# Fitting a minibinder to Ag85A

Let us begin with a serine, the residue that enzymes of this family use to transfer acyl groups. It marked the site on our target, the diacylglycerol acyltransferase/mycolyltransferase Ag85A from Spirochaetales, where a 66-residue minibinder was modelled. Every structure here, and every verdict on binding, came from computation rather than measurement.

The target: MALIRLDFFSDVLKVDTAVQVIVPQRCERSPSIGQPPYKVLYLLHGLKQNETSYLRNSRIERYVQNLDLVVVMPSVGRSFYTDQKKGYPYFTYLTEELPRLLSTLLPISTQRDDTAIAGLSMGGYGALKAALTNPMQYGYAASMSGALDLVSLANRMKDETLPFPAEFENTFGPLECLADGQDDLFALAAKLGKVRPRLYITCGTEDFLYEDNIHFVKTFGERLDIRYEETAGSHTWAFWDAALPGVLSSMLQ

The starting binder: EVPSTRTPESRARAARRKRAYARRLERLKAIVKNGTPLERALAEDDIYVLLIIGLSEDDEDEDEAR

## The polar rim and the binder's N-terminus

The first mutant was Arg13His + Glu57Asn. The binder's Arg13 formed a salt bridge with target Glu206, while its Glu57 rested on target Thr236 and hydrogen-bonded to the backbone of Trp237. The pair came out behind the starting design in the prediction and was dropped. His13 still touched Glu206, without the salt bridge, and Asn57 only grazed Thr236. Either lost polar interaction could have been responsible.

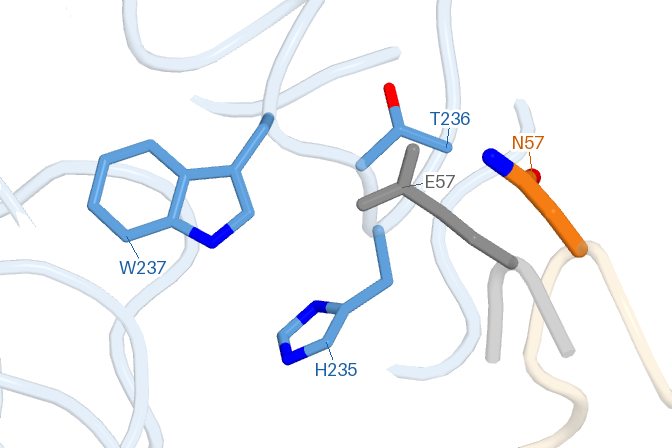
Glu57Asn beside target His235, Thr236 and Trp237, with the old side chain gray, the new one orange and the target's residues blue. Each close-up shows one of several predicted models, with close polar atoms joined by dashes; only those that persist from model to model count as bonds in the text.

Ser4Asn, in the binder's opening loop, replaced a serine that hydrogen-bonded to target Glu230. Predicted binding hardly moved, and the serine stayed. Asn4 found no lasting partner, suggesting that this bond contributed little.

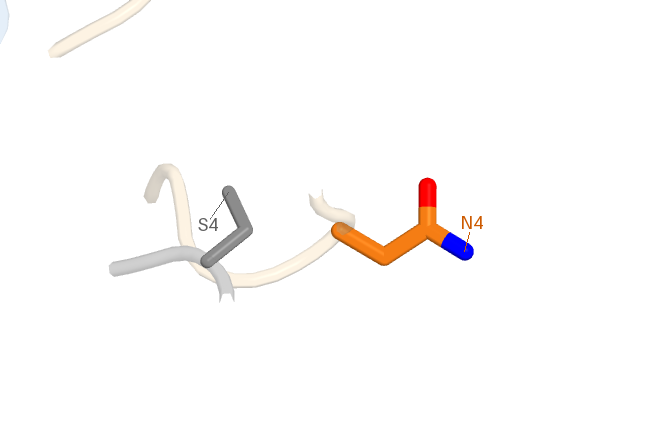
Ser4Asn, with the old binder superimposed on the new pose and no target residue near enough to draw.

Ser4His + Glu57Phe changed the residues holding target Glu230 and the Thr236–Trp237 stretch. It drew level in the prediction and was not adopted. His4 hydrogen-bonded to target Tyr210 and leaned on Ile214, while Phe57 merely brushed Ser234 and Thr236. Contacts also shifted around target Thr161 and Pro163. Perhaps gains offset losses, or perhaps the bond to Trp237 was dispensable.

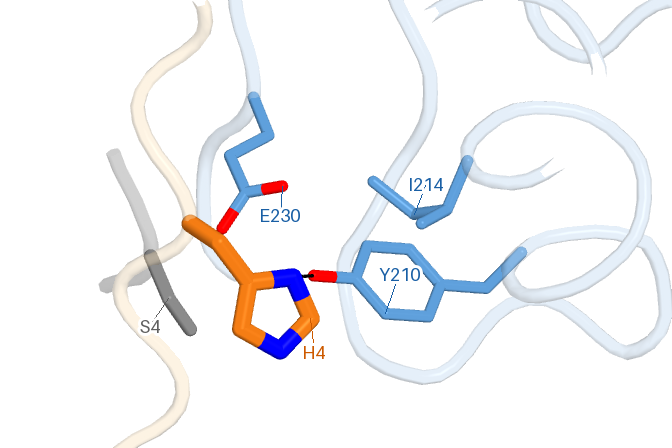
Ser4His with target Tyr210, Ile214 and Glu230.

Next came Arg17Leu, in the binder's first helix, where the arginine lay against target Ser234. This mutation was predicted to improve binding, and the mutant became the best design so far. Leu17 itself scarcely reached Glu206 or Ser234, but binder Ala14 now met target Glu206, and binder Ile52 met target Leu153. The benefit may have been indirect, with a shorter side chain letting the helices settle differently.

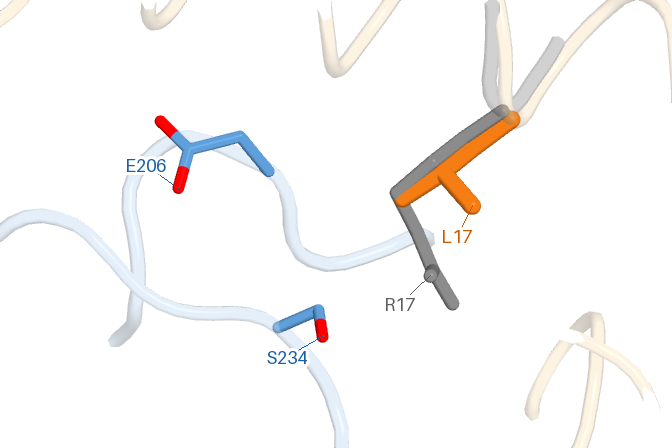
Arg17Leu with target Glu206 and Ser234.

## The hydrophobic patch and its neighbouring loop

Now consider Lys29Met + Ile53Ser. Lys29, in the first helix, hydrogen-bonded to target Thr161 and lay along Leu162; Ile53, in the second, touched target His235. The mutant came out ahead in the prediction, and both mutations joined Arg17Leu in the best design so far. Met29 nestled against target Leu162 and Pro163, a plausible home for a nonpolar chain. Ser53 made only glancing contacts, while its neighbour Ile52 gained target Phe168. Neither mutation could be credited alone.

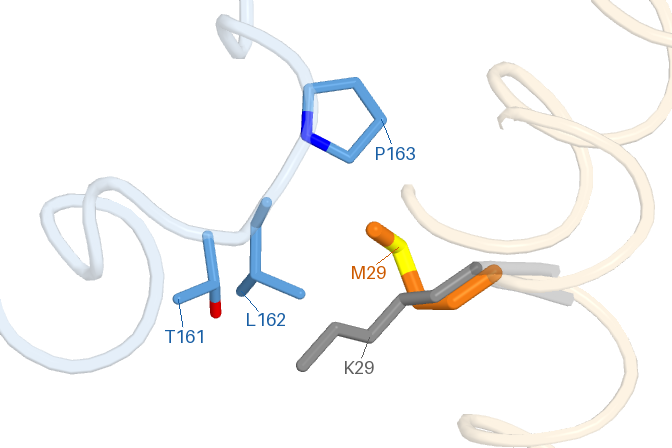
Lys29Met with target Thr161, Leu162 and Pro163.

Ile52Val shortened a side chain surrounded by target Leu47, Phe80, Leu153, Met157 and Phe168. Predicted binding was essentially unchanged, and isoleucine remained. Valine kept only Leu47 and Phe80, so partial filling of this hydrophobic patch apparently sufficed.

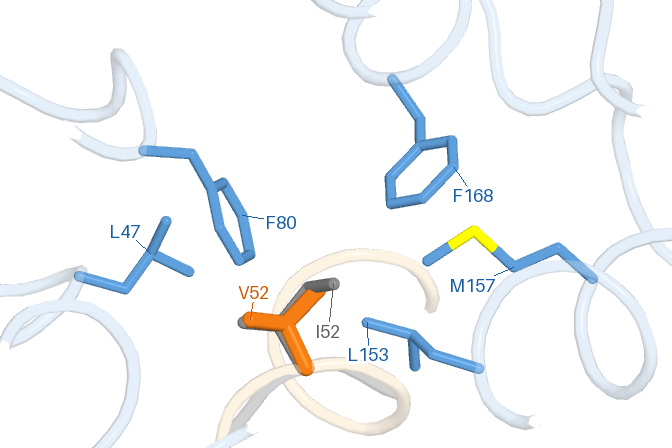
Ile52Val with target Leu47, Phe80, Leu153, Met157 and Phe168.

Leu25Pro replaced a first-helix leucine that rested on target Leu162. It was predicted to impair binding severely and was discarded. The mutant could not be placed reliably on the target. Proline lacks the backbone hydrogen that a helix needs, so the damage probably extended beyond one contact to the helix itself.

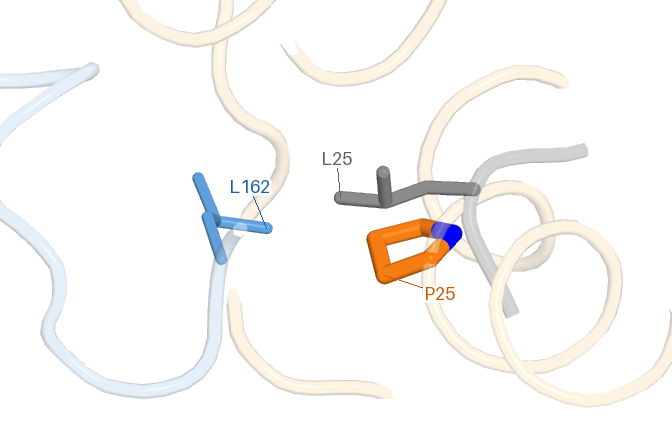
Leu25Pro near target Leu162, with the mutant superimposed on the earlier design's pose.

## From the opening loop to the active-site serine

Back at the binder's N-terminus, Pro3Ile changed a residue that only skimmed target Glu230. The prediction was about even, and proline was retained. Isoleucine skimmed the same residue, and binder Arg13 gained a hydrogen bond to target Ser234. Position 3 seemed too peripheral to matter much.

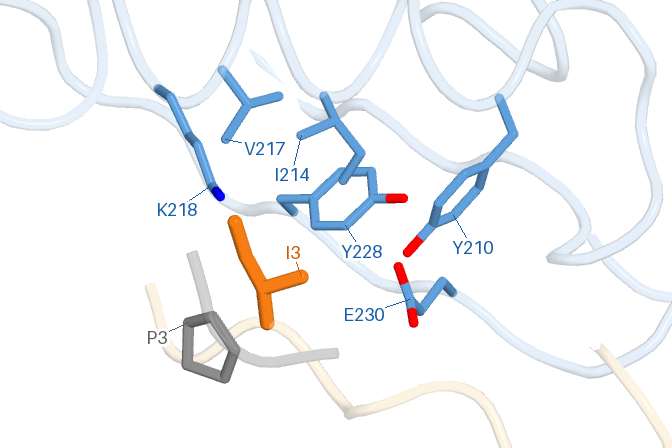
Pro3Ile with target Tyr210, Ile214, Val217, Lys218, Tyr228 and Glu230.

Ile52Val + Ser53Glu altered both the isoleucine in the hydrophobic patch and a serine that lightly touched target Leu47, Lys48, Phe208 and His235. Predicted binding held steady, and neither mutation was kept. Val52 again met only Leu47 and Phe80. Glu53 lay against Leu47 and hydrogen-bonded to target Ser121, the serine we began with. Since Ile52Val alone had been neutral, reaching that serine seemed to bring little, perhaps because burying a charge offset the bond.

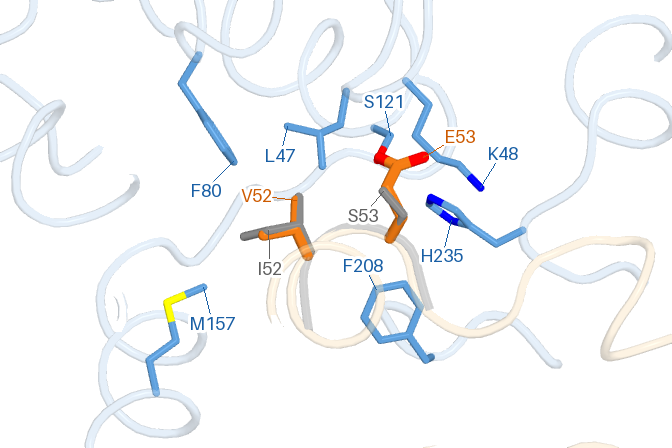
Ile52Val + Ser53Glu with target residues including Leu47, Phe80, Ser121 and His235.

Leu51Phe + Ser53Glu replaced the same loosely engaged serine, along with a second-helix leucine that sat against target Met157 and Leu162. In the prediction it came out behind the best design so far, and it was set aside. Glu53 again reached Ser121, and Phe51 spread onto target Arg156 and Glu160, while binder Lys18 lost its salt bridge to target Glu211. With Glu53 tolerated earlier, the bulky ring beside charged residues was the likelier culprit, although it was never tried alone.

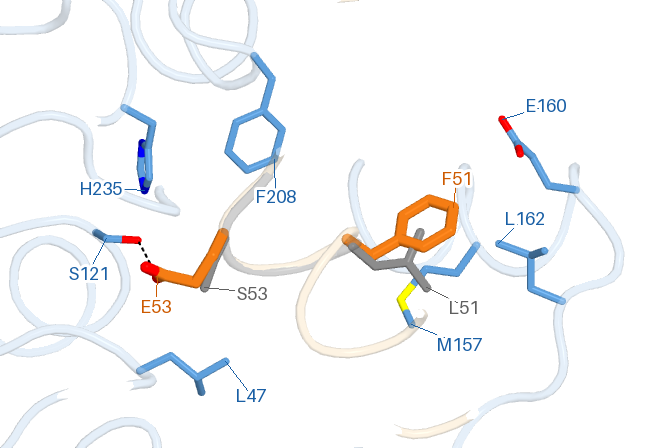
Leu51Phe + Ser53Glu with target residues including Leu47, Ser121, Met157, Glu160 and Leu162.

Glu44Arg + Ser53Glu paired that serine mutation with a charge reversal at a second-helix glutamate touching target Pro163. Together they were predicted to impair binding, so neither went forward. Arg44 kept Pro163, Glu53 bonded to Ser121 and touched His235, and binder Lys18 again lost its salt bridge. The reversed charge may have been unfavorable, but the contacts offered no clear explanation.

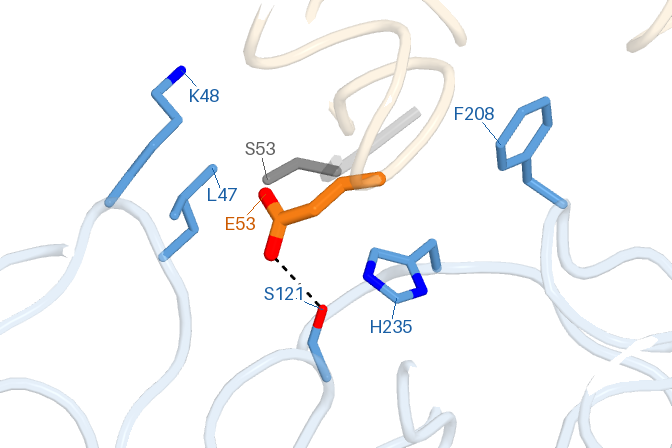
Ser53Glu with target Leu47, Lys48, Ser121, Phe208 and His235.

## Around the edges of the site

Met29Val shortened the binder residue lying on target Leu162 and Pro163. It made no appreciable difference to predicted binding, and methionine stayed. Valine hardly reached Thr161 or Leu162, and binder Val49 lost touch with target Leu47. Methionine's close fit therefore seemed unnecessary, another reason not to assign it the earlier gain.

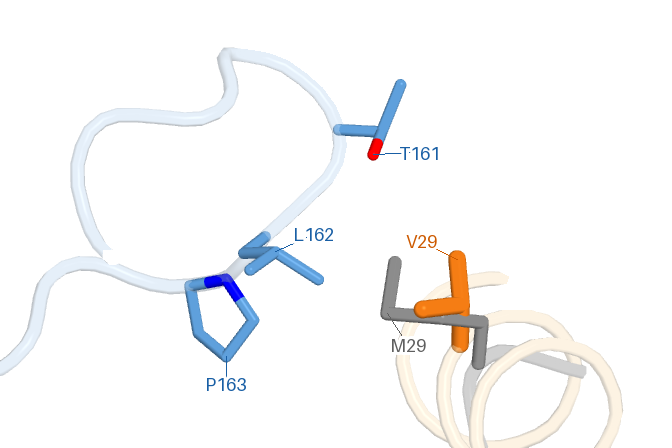
Met29Val with target Thr161, Leu162 and Pro163.

In Ser4Gly + Lys18Glu, the serine had hydrogen-bonded to target Glu230 and the first-helix lysine had paired with target Glu211. The mutant finished roughly level in the prediction and was not carried forward. Gly4 bonded through its backbone to target Tyr210, while Glu18 had no stable partner. The salt bridge was probably worth little, as is common for exposed charge pairs.

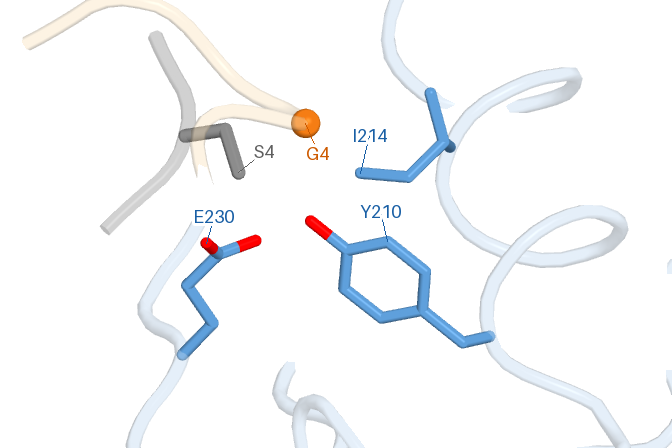
Ser4Gly with target Tyr210, Ile214 and Glu230.

Glu57Trp, in the third helix, replaced the glutamate that touched target Thr236 and bonded to the Trp237 backbone. This mutant came out behind in the prediction, leaving glutamate in place. Trp57 lay against target Glu206, Gly233 and Ser234, with a backbone hydrogen bond to the last, while binder Arg13 lost its salt bridge to Glu206. The large ring may have displaced a more useful interaction than it supplied.

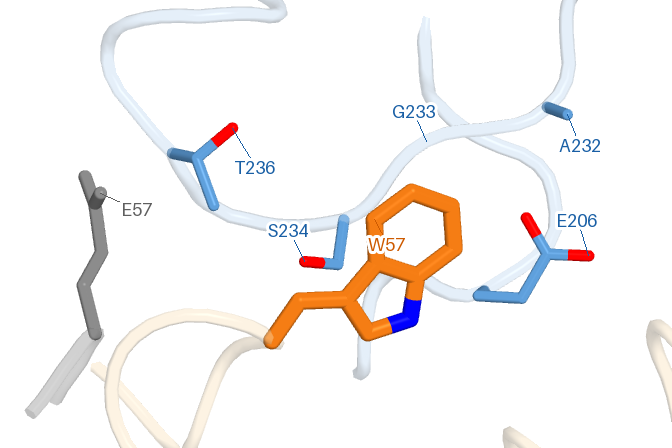
Glu57Trp with target Glu206, Gly233, Ser234 and Thr236, the old binder superimposed on the new pose.

Ser4Gly, on its own, removed the side chain bonded to target Glu230. Binding was predicted to stay much the same, and serine was kept. The glycine backbone again bonded to target Tyr210, while binder Val2 left target Val217 and Lys218, and the Lys18 salt bridge lapsed. The loop apparently had several comparable ways to lie.

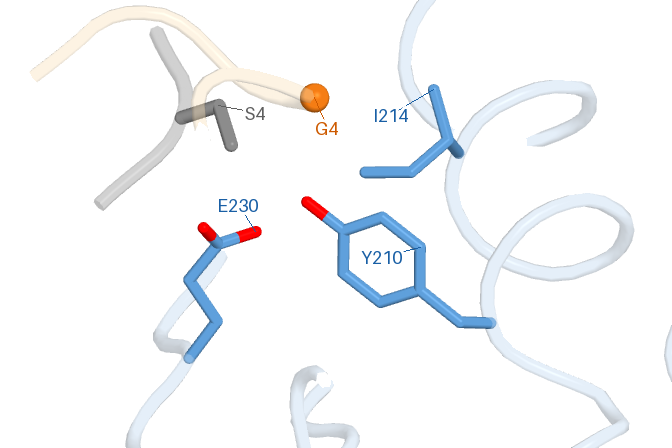
Ser4Gly alone, with target Tyr210, Ile214 and Glu230.

Lys18Arg preserved the positive charge that paired with target Glu211. The prediction was close to a tie, and lysine remained. Arg18 made only faint contact with Glu211, again suggesting a dispensable salt bridge.

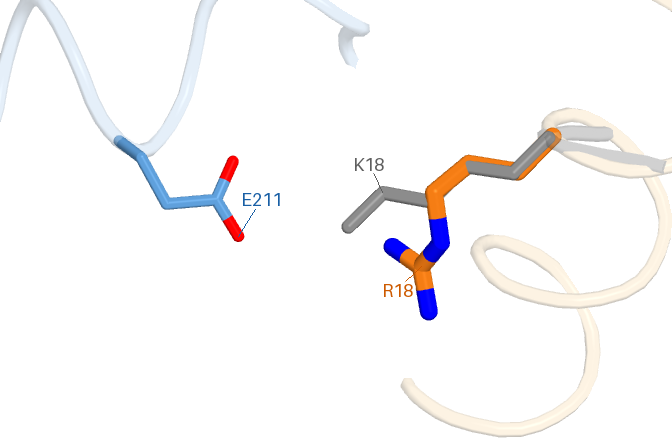
Lys18Arg with target Glu211.

## The interface as a whole

The best design overall was Arg17Leu + Lys29Met + Ile53Ser. It came out ahead of the starting binder in the prediction, with a confidently modelled interface.

Its sequence: EVPSTRTPESRARAARLKRAYARRLERLMAIVKNGTPLERALAEDDIYVLLISGLSEDDEDEDEAR

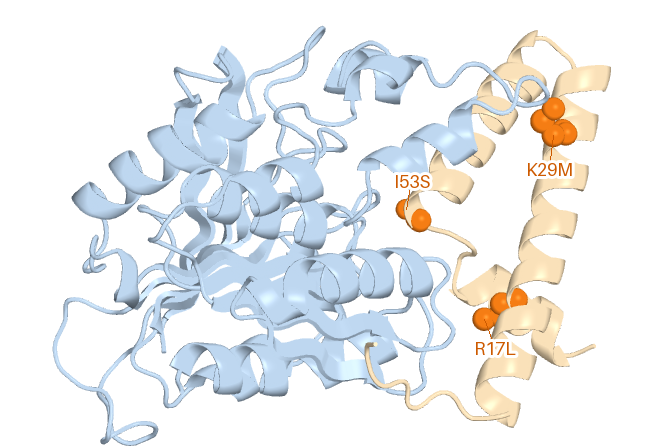
The final complex, with the target pale blue, the binder pale orange and the side chains from Arg17Leu + Lys29Met + Ile53Ser as orange spheres.

So what did this target want? The predictions favored a nonpolar helical face, with binder Tyr48, Val49, Leu51 and Ile52 covering the patch around target Leu47, Phe80, Met157 and Phe168, and binder Leu25 and Met29 against target Leu162. Valine also served at 29 or 52. At the polar rim, the favored design placed Arg6 and Arg13 against target Glu211 and Glu206, and Glu57 at the Trp237 backbone. Both mutants seen to lose the Arg13 salt bridge fell behind, though neither isolated its role.

The predictions also favored leucine over arginine at binder position 17, and a small serine at 53 together with Met29, while positions 3, 4 and 18 were permissive. They argued against proline at 25 and tryptophan at 57 and, less certainly, against phenylalanine at 51 and arginine at 44. Extra contact alone, even with the target's Ser121, did not ensure better predicted binding.